The target is an ABM domain-containing protein. The site considered here spans helices and neighbouring strands, and mixes hydrophobic side chains with charged ones.

Target sequence: MLLIIGTIRLPPDRLDEARPVMERMVRASRAEDGCLEYSYAQDVLDPGLIRITEVWRARPALDAHFRSPHLADWRASWPGLGIGERNLVLYEAGEAMPT

The starting binder is an antibody Fv: VH: EVQLVESGGGLVQPGGSLRLSCAASGFTLSHFDMNWVRQAPGKGLEWVGEITAKFYDYTTHYAESVKGRFTISRDDSKNSLYLQMNSLKTEDTAVYYCARLPSDIIVAVGPNGNKSPWGQGTTVTVSS VL: DIVMTQTPLSLSVTPGQPASISCKSSQSLESPLYTAAINWVLQKPGQSPQRLIYEGYQRDSGVPDRFSGSGSGTDFTLKISRVEAEDVGVYYCMQFLKDTTFGQGTKLEIK

Here is the predicted structure of the unmutated complex.
């Protein structure tokens, strides 16, 4: 499995404007073949910090995601919404284990 | 701390060969695309080539000016990047930098992944 | 090969005044994957290059907000709203859509 974990920064007063754009991105990404998790979450201590969690089955699924029209639309919206400070890290992970 | 340190520069005659090394610390080299960039005396920056991350199968790409003469390689067990320079010409005289530059949309793997470090450079002089 | 053309090649600016550097690419740097496949790099005197602006407009960590990047397609601009003495050096645009190429550089000096 491949994990993407990290953050982006969004001006807190732009969150209501950004919400429908983020929702479209998350819904479209969750519908992709090989997407096991796709989530955006506001940090409770930092309202301008959006935490991102993605889980992908394997490399071909992640490569297809990077070519998707909804990713392109999402990234094109960033300058107008003031989104920046992207800090995403990819991890190679084994199979999930119950705890 | 993320660092890149070049070594192996020196004086060499035209037609000669030289191997540059770049030691990485504070990050795992195999996770990133790595680049060589050079700067001739009094001139601007010129990209030399890249070697892609393990995720992209370690493919290499070269500037036309060095294609067929230069080879980029890496030794992940030593966290090191190399530039083999053959058939050197006087126009190859430059300071050579190793650098972590973006070359794709994939986010970096592991800590410090959003940084873009450059080394201090190593000088190569090709002269009769 | 994507050619990056910078103008001007040199600037002499009074402290506190704005500066603007243009970069024109031979092909569009837009893609589904990037907002813009362009970075701005500064080389201060006697130093290695350092990134200032990435992906067209995003400031690197520790870069003052007087620096801004803008543009789309083939036309990109780096602006400094108020030039300071520490801003001297050579500014390069670079594209990373296909391989990497640098502009010629713009030398910024203080009047």
């Amino acid at each position: 499995m491949l994990l993407i974990i990290g953050t982006i920064r969004l001006p807190p007063d732009r969150l209501d404007e950004a919400r429908p754009v983020m929702e479209r991105m998350v819904r479209a990404s969750r519908a992709e073949d090989g997407c096991l998790e796709y989530s955006y979450a506001q940090d409770v201590l930092d309202p301008g910090l959006i935490r991102i969690t993605e889980v992908w089955r394997a490399r071909p699924a992640l490569d297809a995601h990077f070519r998707s029209p909804h990713l392109a639309d999402w990234r094109a919206s960033w300058p107008g919404l003031g989104i920046g400070e992207r800090n995403l890290v990819l991890y190679e992970a084994g199979e999930a284990m119950p705890t | 701390e993320v660092q890149l340190v070049e070594s192996g520069g020196g004086l060499v005659q035209p037609g000669g060969s030289l191997r540059l090394s770049c030691a990485a610390s504070g990050f795992t080299l195999s996770h990133f695309d790595m680049n060589w960039v050079r700067q001739a005396p009094g001139k601007g920056l010129e990209w030399v080539g890249e070697i892609t991350a393990k995720f992209y199968d370690y493919t290499t790409h070269y500037a036309e000016s060095v294609k067929g003469r230069f080879t980029i390689s890496r030794d992940d067990s030593k966290n090191s990047l190399y530039l083999q320079m053959n058939s050197l010409k006087t126009e190859d005289t430059a300071v050579y930098y190793c650098a972590r530059l973006p070359s794709d949309i994939i986010v970096a793997v592991g800590p410090n992944g959003n940084k873009s470090p450059w080394g201090q450079g190593t000088t190569v002089t090709v002269s009769s | 090969d994507i050619v990056m053309t910078q103008t001007p090649l040199s600037l002499s600016v009074t402290p506190g005044q704005p500066a603007s550097i243009s970069c024109k690419s031979s092909q569009s740097l837009e893609s589904p994957l990037y907002t813009a496949a362009i970075n701005w790099v500064l080389q201060k005197p006697g130093q290695s290059p350092q990134r200032l602006i990435y992906e067209g407009y995003q400031r690197d960590s520790g870069v003052p907000d007087r620096f801004s990047g803008s543009g789309s397609g083939t036309d990109f601009t780096l602006k400094i709203s108020r030039v300071e003495a520490e801003d001297v050096g050579v500014y390069y645009c670079m594209q990373f859509l296909k391989d990497t190429t640098f502009g010629q550089g713009t030398k910024l000096e203080i009047k």

All structures and binding outcomes here are computed predictions, not measurements. Numbering is sequential along each chain. Binder residues are marked VH or VL, and unmarked residues belong to the target. Each mutant is made from the incumbent, the best design so far.

## VH D57W

If we swap in VH D57W, does the binder hold the target any differently? Yes, its predicted hold is weaker, so the start remains the incumbent. A small acid in CDR-H2 becomes a bulky aromatic, but neither design can be placed reliably on the target, so contacts cannot explain the result.

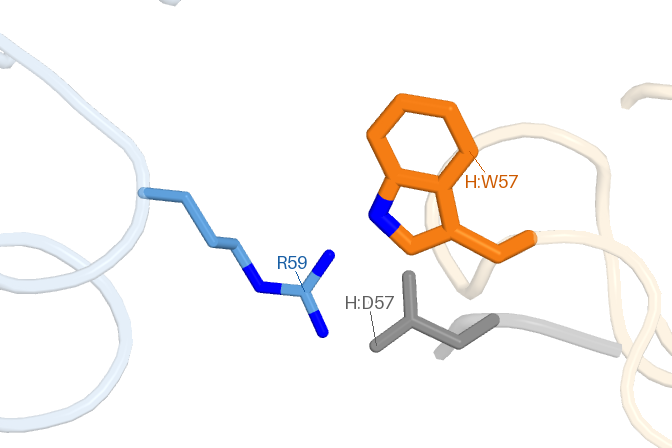
VH D57W near Arg59, with the old side chain gray, the new one orange and the target's residues blue. Dashes in these pictures mark polar contacts in a single prediction; only those that persist from model to model count as bonds in the text.

## VL Q58L

What does VL Q58L do to the strength of the complex? It strengthens the modelled complex and is carried forward. The binder, whose placement was uncertain, now settles with VL Leu58 of CDR-L2 against Trp78 and Gly84. Leucine probably suits the nonpolar surface of that tryptophan better than polar glutamine does.

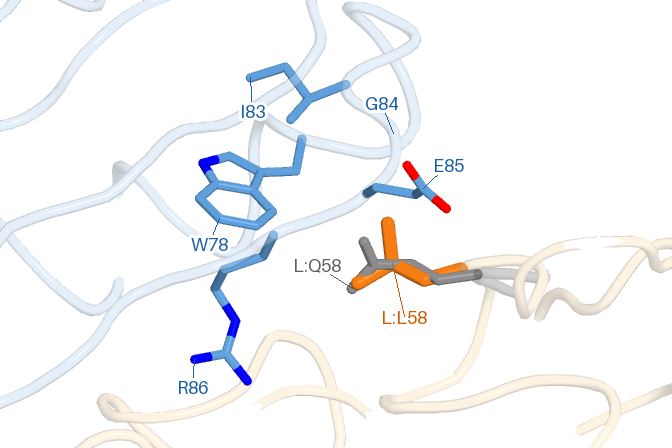
VL Q58L beside Trp78 and the stretch from Ile83 to Arg86.

## VH N114L and VL P32R/Y57W

Is VH N114L with VL P32R/Y57W expected to keep, gain or lose binding? It is likely to lose a great deal, and the incumbent stays.

Beforehand, VH Asn114 hydrogen-bonds to the Arg86 backbone and VL Pro32 rests on Arg67 and Ala72. VL Tyr57 lies against Trp78, Pro79 and Ile83, and bonds to the Ile83 backbone. The mutant has no dependable placement. Leucine cannot make asparagine's side-chain hydrogen bond, but any of these mutations could be responsible.

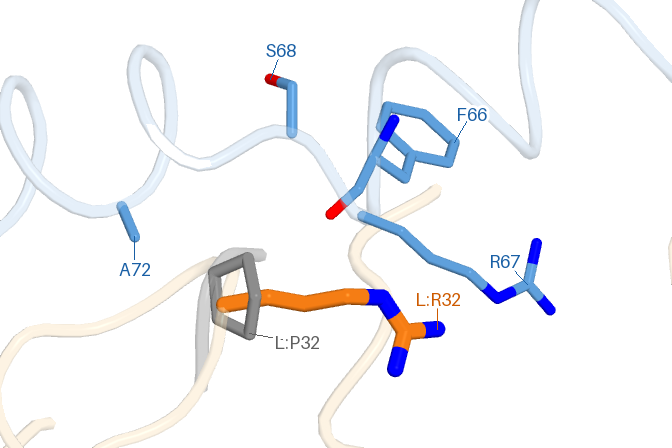
VL P32R near Phe66, Arg67, Ser68 and Ala72.

## VH G110A

Should VH G110A be considered a downgrade? No, it is predicted to be a lateral move, and it is not kept. In CDR-H3, glycine grazes Val89 and Tyr91, while alanine grazes only Val89. Some contacts disappear elsewhere, including that of VH Ile106 with Phe66, at no evident cost.

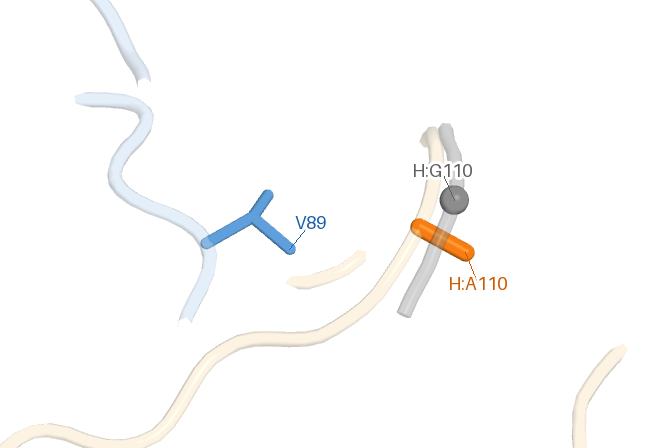
VH G110A beside Val89.

## VH F55T

True or false: would VH F55T favor binding? False; it disfavors predicted binding and is dropped. VH Phe55 in CDR-H2 presses against Leu2, Arg59 and Leu90, and its backbone hydrogen-bonds to Arg59. With threonine, the binder's position becomes uncertain, perhaps because the short side chain cannot cover what the ring does.

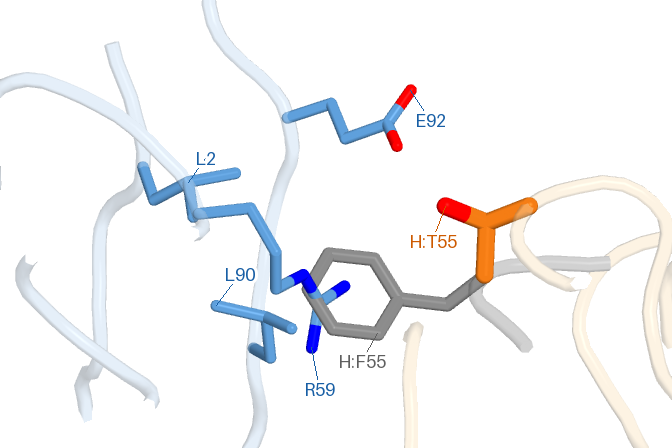
VH F55T with Leu2, Arg59, Leu90 and Glu92.

## VL E30R

If VL E30R is the only difference from the incumbent, does binding remain the same? No, predicted binding rises greatly, and this mutant becomes the incumbent.

The glutamate in CDR-L1 has no lasting target contact, whereas arginine forms a salt bridge with Asp73. Reversing the charge plausibly turns repulsion into attraction. Nearby, VL Pro32 gains contacts with Phe66 and Leu71 and a backbone hydrogen bond to Arg75, although some VH contacts are lost, including a salt bridge from VH Asp57 to Arg59.

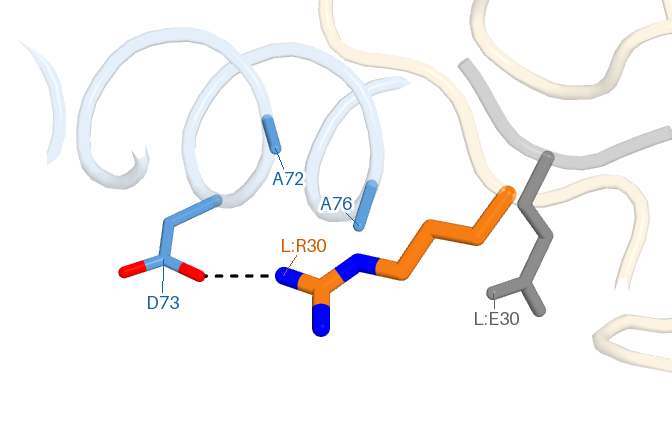
VL E30R with Ala72, Asp73 and Ala76.

## VH A108F

Does swapping in VH A108F change the binder's hold? Not really; the computed hold is much as before, and alanine stays. Alanine only brushes Leu88 and Val89, and the larger phenylalanine still only brushes Val89, suggesting that the added bulk finds little to do.

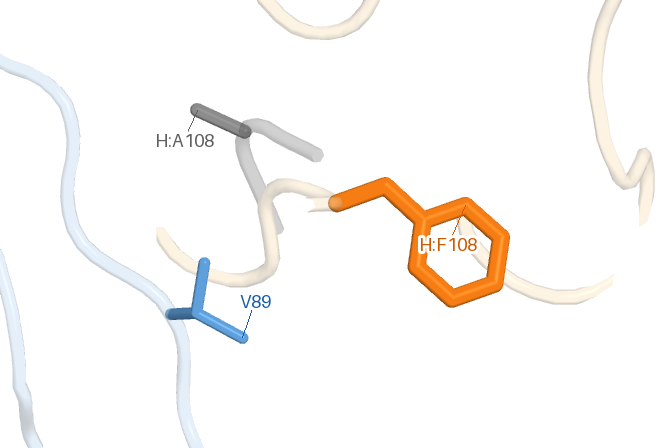
VH A108F near Val89, with the old binder laid onto the new pose.

## VL S31D/P32Y/T35F

How does VL S31D/P32Y/T35F affect the strength of the complex? It weakens the modelled complex severely and is set aside.

VL Asp31 loses serine's light touch on Ala72 and Arg75. VL Tyr32 meets Phe66 and Arg67 but gives up proline's contacts with Leu71, Ala72 and Arg75. VL Phe35 lies on Ala76 and Pro79, where threonine met Arg75 and Trp78. The salt bridge to Asp73 also goes. CDR-L1 seems to sit differently, though no single mutation can be blamed.

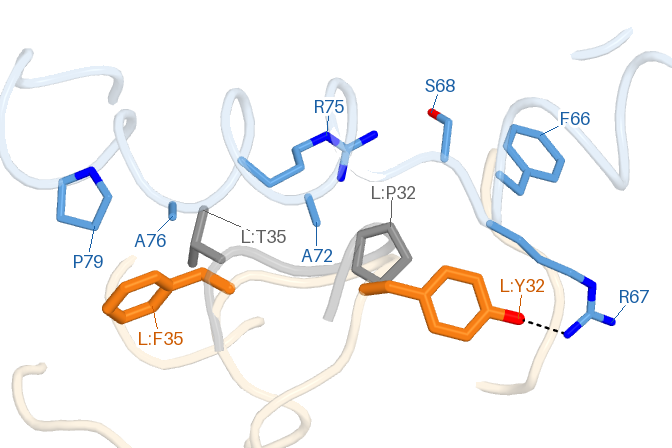
VL P32Y/T35F with target residues including Phe66, Arg67, Ala76 and Pro79.

## VL R30L

Should we expect VL R30L to keep, gain or lose binding? The prediction is a large loss, so arginine stays. Leucine cannot form the salt bridge with Asp73 and finds no stable partner, while VL Pro32 loses Phe66 and Leu71. Glutamate and leucine both fare far worse than arginine here, which points to the value of a positive charge.

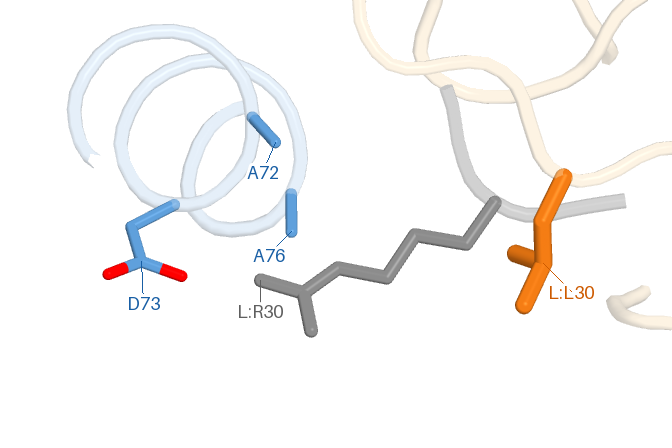
VL R30L with Ala72, Asp73 and Ala76.

## VL S31I

Is VL S31I a downgrade from the incumbent? Yes, a steep one in predicted binding, and it is discarded. Serine only skims Ala72 and Arg75, and isoleucine makes no consistent contact, so direct contacts explain little. However, VL Pro32 loses Phe66 and its bond to Arg75, and the VL Leu33 backbone switches from Arg86 to Arg75. A bulky, branched residue may distort the loop.

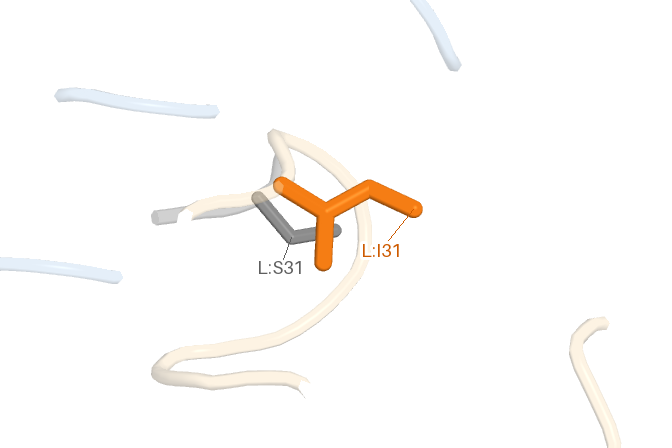
VL S31I, with no target residue close enough to be drawn.

## VL L33V

True or false: does VL L33V favor binding? False; computed binding falls, and leucine is retained. Both side chains touch Phe66, but with valine the backbone hydrogen bond moves from Arg86 to Arg75, and VL Pro32 comes off Phe66, Leu71 and Ala72. Valine is shorter and branches closer to the backbone, which may reseat the loop.

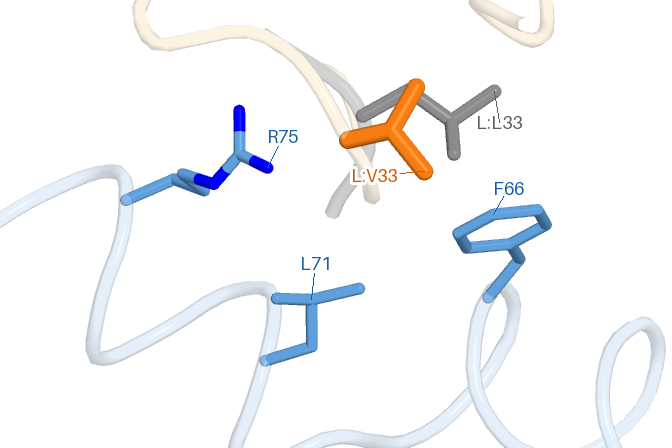
VL L33V with Phe66, Leu71 and Arg75.

## VL P32I

With VL P32I as the only change, would binding remain the same? No, it is predicted to drop sharply, and the incumbent stands. Proline nestles against Phe66, Leu71 and Ala72 with its backbone bonded to Arg75, whereas isoleucine rests only on Arg67. The salt bridge from VL Arg30 to Asp73 also breaks. Proline's rigid ring probably shapes the loop as well as fitting this patch.

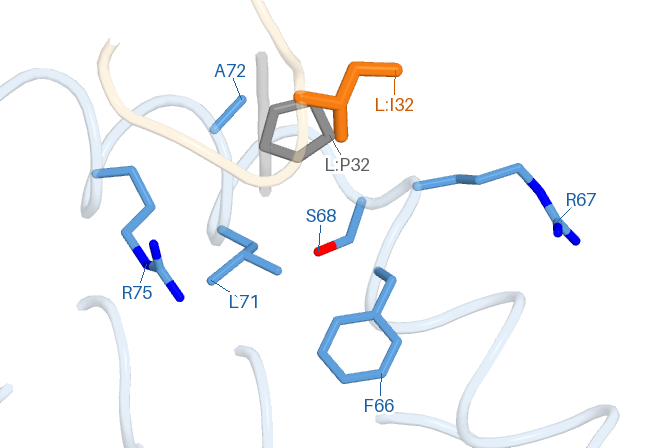
VL P32I with target residues including Phe66, Arg67, Leu71, Ala72 and Arg75.

## VH A108M and VL T35V/Y54K

If we swap in VH A108M with VL T35V/Y54K, does the binder hold on any differently? Yes, it is predicted to hold on better, and all three mutations are carried forward.

In the framework, VL Lys54 forms a salt bridge with Glu85, which tyrosine hardly reached. VL Val35 sits on Trp78 and Pro79 instead of threonine's Arg75 and Trp78, a reasonable match for a nonpolar side chain. VH Met108 merely grazes Val89, much as alanine did. The VL mutations look the likelier contributors, but neither is tested alone.

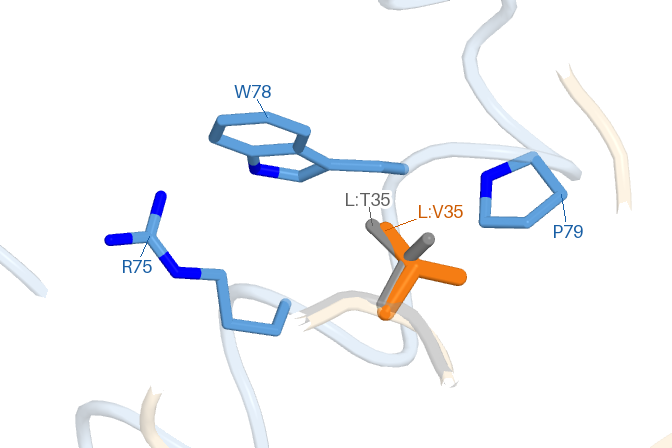
VL T35V with Arg75, Trp78 and Pro79.

## VH I106L

What does VH I106L do to the strength of the complex? Nothing notable in the prediction, so isoleucine stays. In CDR-H3, it contacts Ile4, Phe66, Leu88, Val89 and Leu90, while leucine keeps only Phe66 and Leu90. A hydrophobic side chain reaching those residues may be enough.

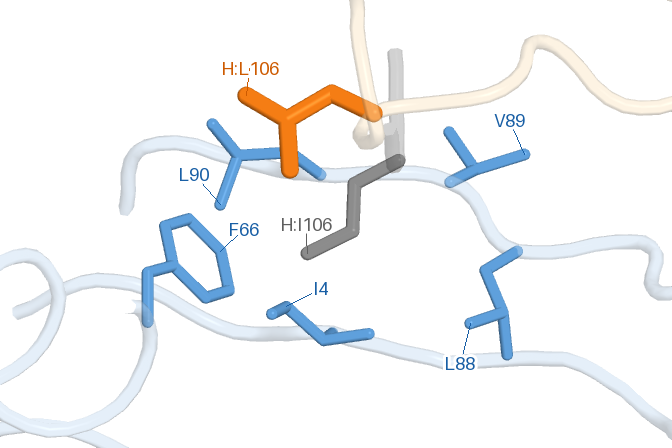
VH I106L with Ile4, Phe66, Leu88, Val89 and Leu90.

## VH M108F and VL R30L/L58M

Is VH M108F with VL R30L/L58M likely to keep, gain or lose binding? It is expected to lose heavily and is not adopted.

VH Phe108 trades methionine's faint contact with Val89 for packing against Leu90. VL Met58 touches Trp78 rather than leucine's Gly84 and Glu85. VL Leu30 gives up Ala72 and the salt bridge with Asp73. VL R30L alone was very costly in the previous incumbent, making it the leading suspect, though the others may contribute.

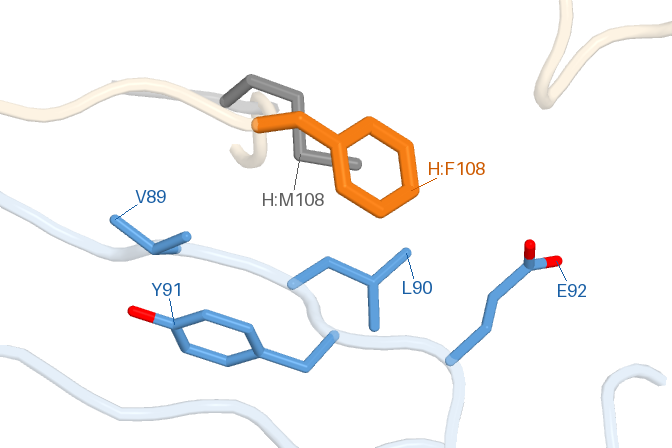
VH M108F with Val89, Leu90, Tyr91 and Glu92.

## The best design and what the predictions favor

The best design carries VH A108M and VL E30R/T35V/Y54K/Q58L. Its interface is modelled with confidence, and its predicted binding is far better than that of the start.

Final sequence: VH: EVQLVESGGGLVQPGGSLRLSCAASGFTLSHFDMNWVRQAPGKGLEWVGEITAKFYDYTTHYAESVKGRFTISRDDSKNSLYLQMNSLKTEDTAVYYCARLPSDIIVMVGPNGNKSPWGQGTTVTVSS VL: DIVMTQTPLSLSVTPGQPASISCKSSQSLRSPLYVAAINWVLQKPGQSPQRLIKEGYLRDSGVPDRFSGSGSGTDFTLKISRVEAEDVGVYYCMQFLKDTTFGQGTKLEIK

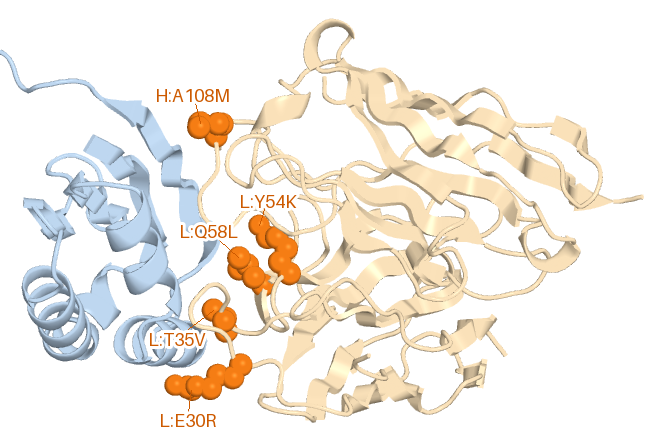
The final complex, with the target pale blue, the binder pale orange and side chains that differ from the start as orange spheres.

The predictions favor charges that complement the target's, most clearly VL Arg30 opposite Asp73. VL Lys54 pairs with Glu85 and VL Glu55 with Arg86, though neither contribution is isolated. They also favor a CDR-L1 that keeps small VL Ser31, rigid VL Pro32 and VL Leu33, the latter two against Phe66.

Nonpolar side chains carry much of the rest: aromatic VH Phe55 on Arg59 and Leu90, isoleucine or leucine at VH 106 on Phe66 and Leu90, VL Val35 on Trp78 and Pro79, and VL Leu58 by Gly84. VH Asn114 and VL Tyr57 add hydrogen bonds to the target's backbone.

Extra bulk alone at VH 108 or VH 110 brings no predicted benefit. The changes to avoid are tryptophan at VH 57, threonine in place of VH Phe55 and, above all, removing the positive charge at VL 30 or reshaping the loop just after it.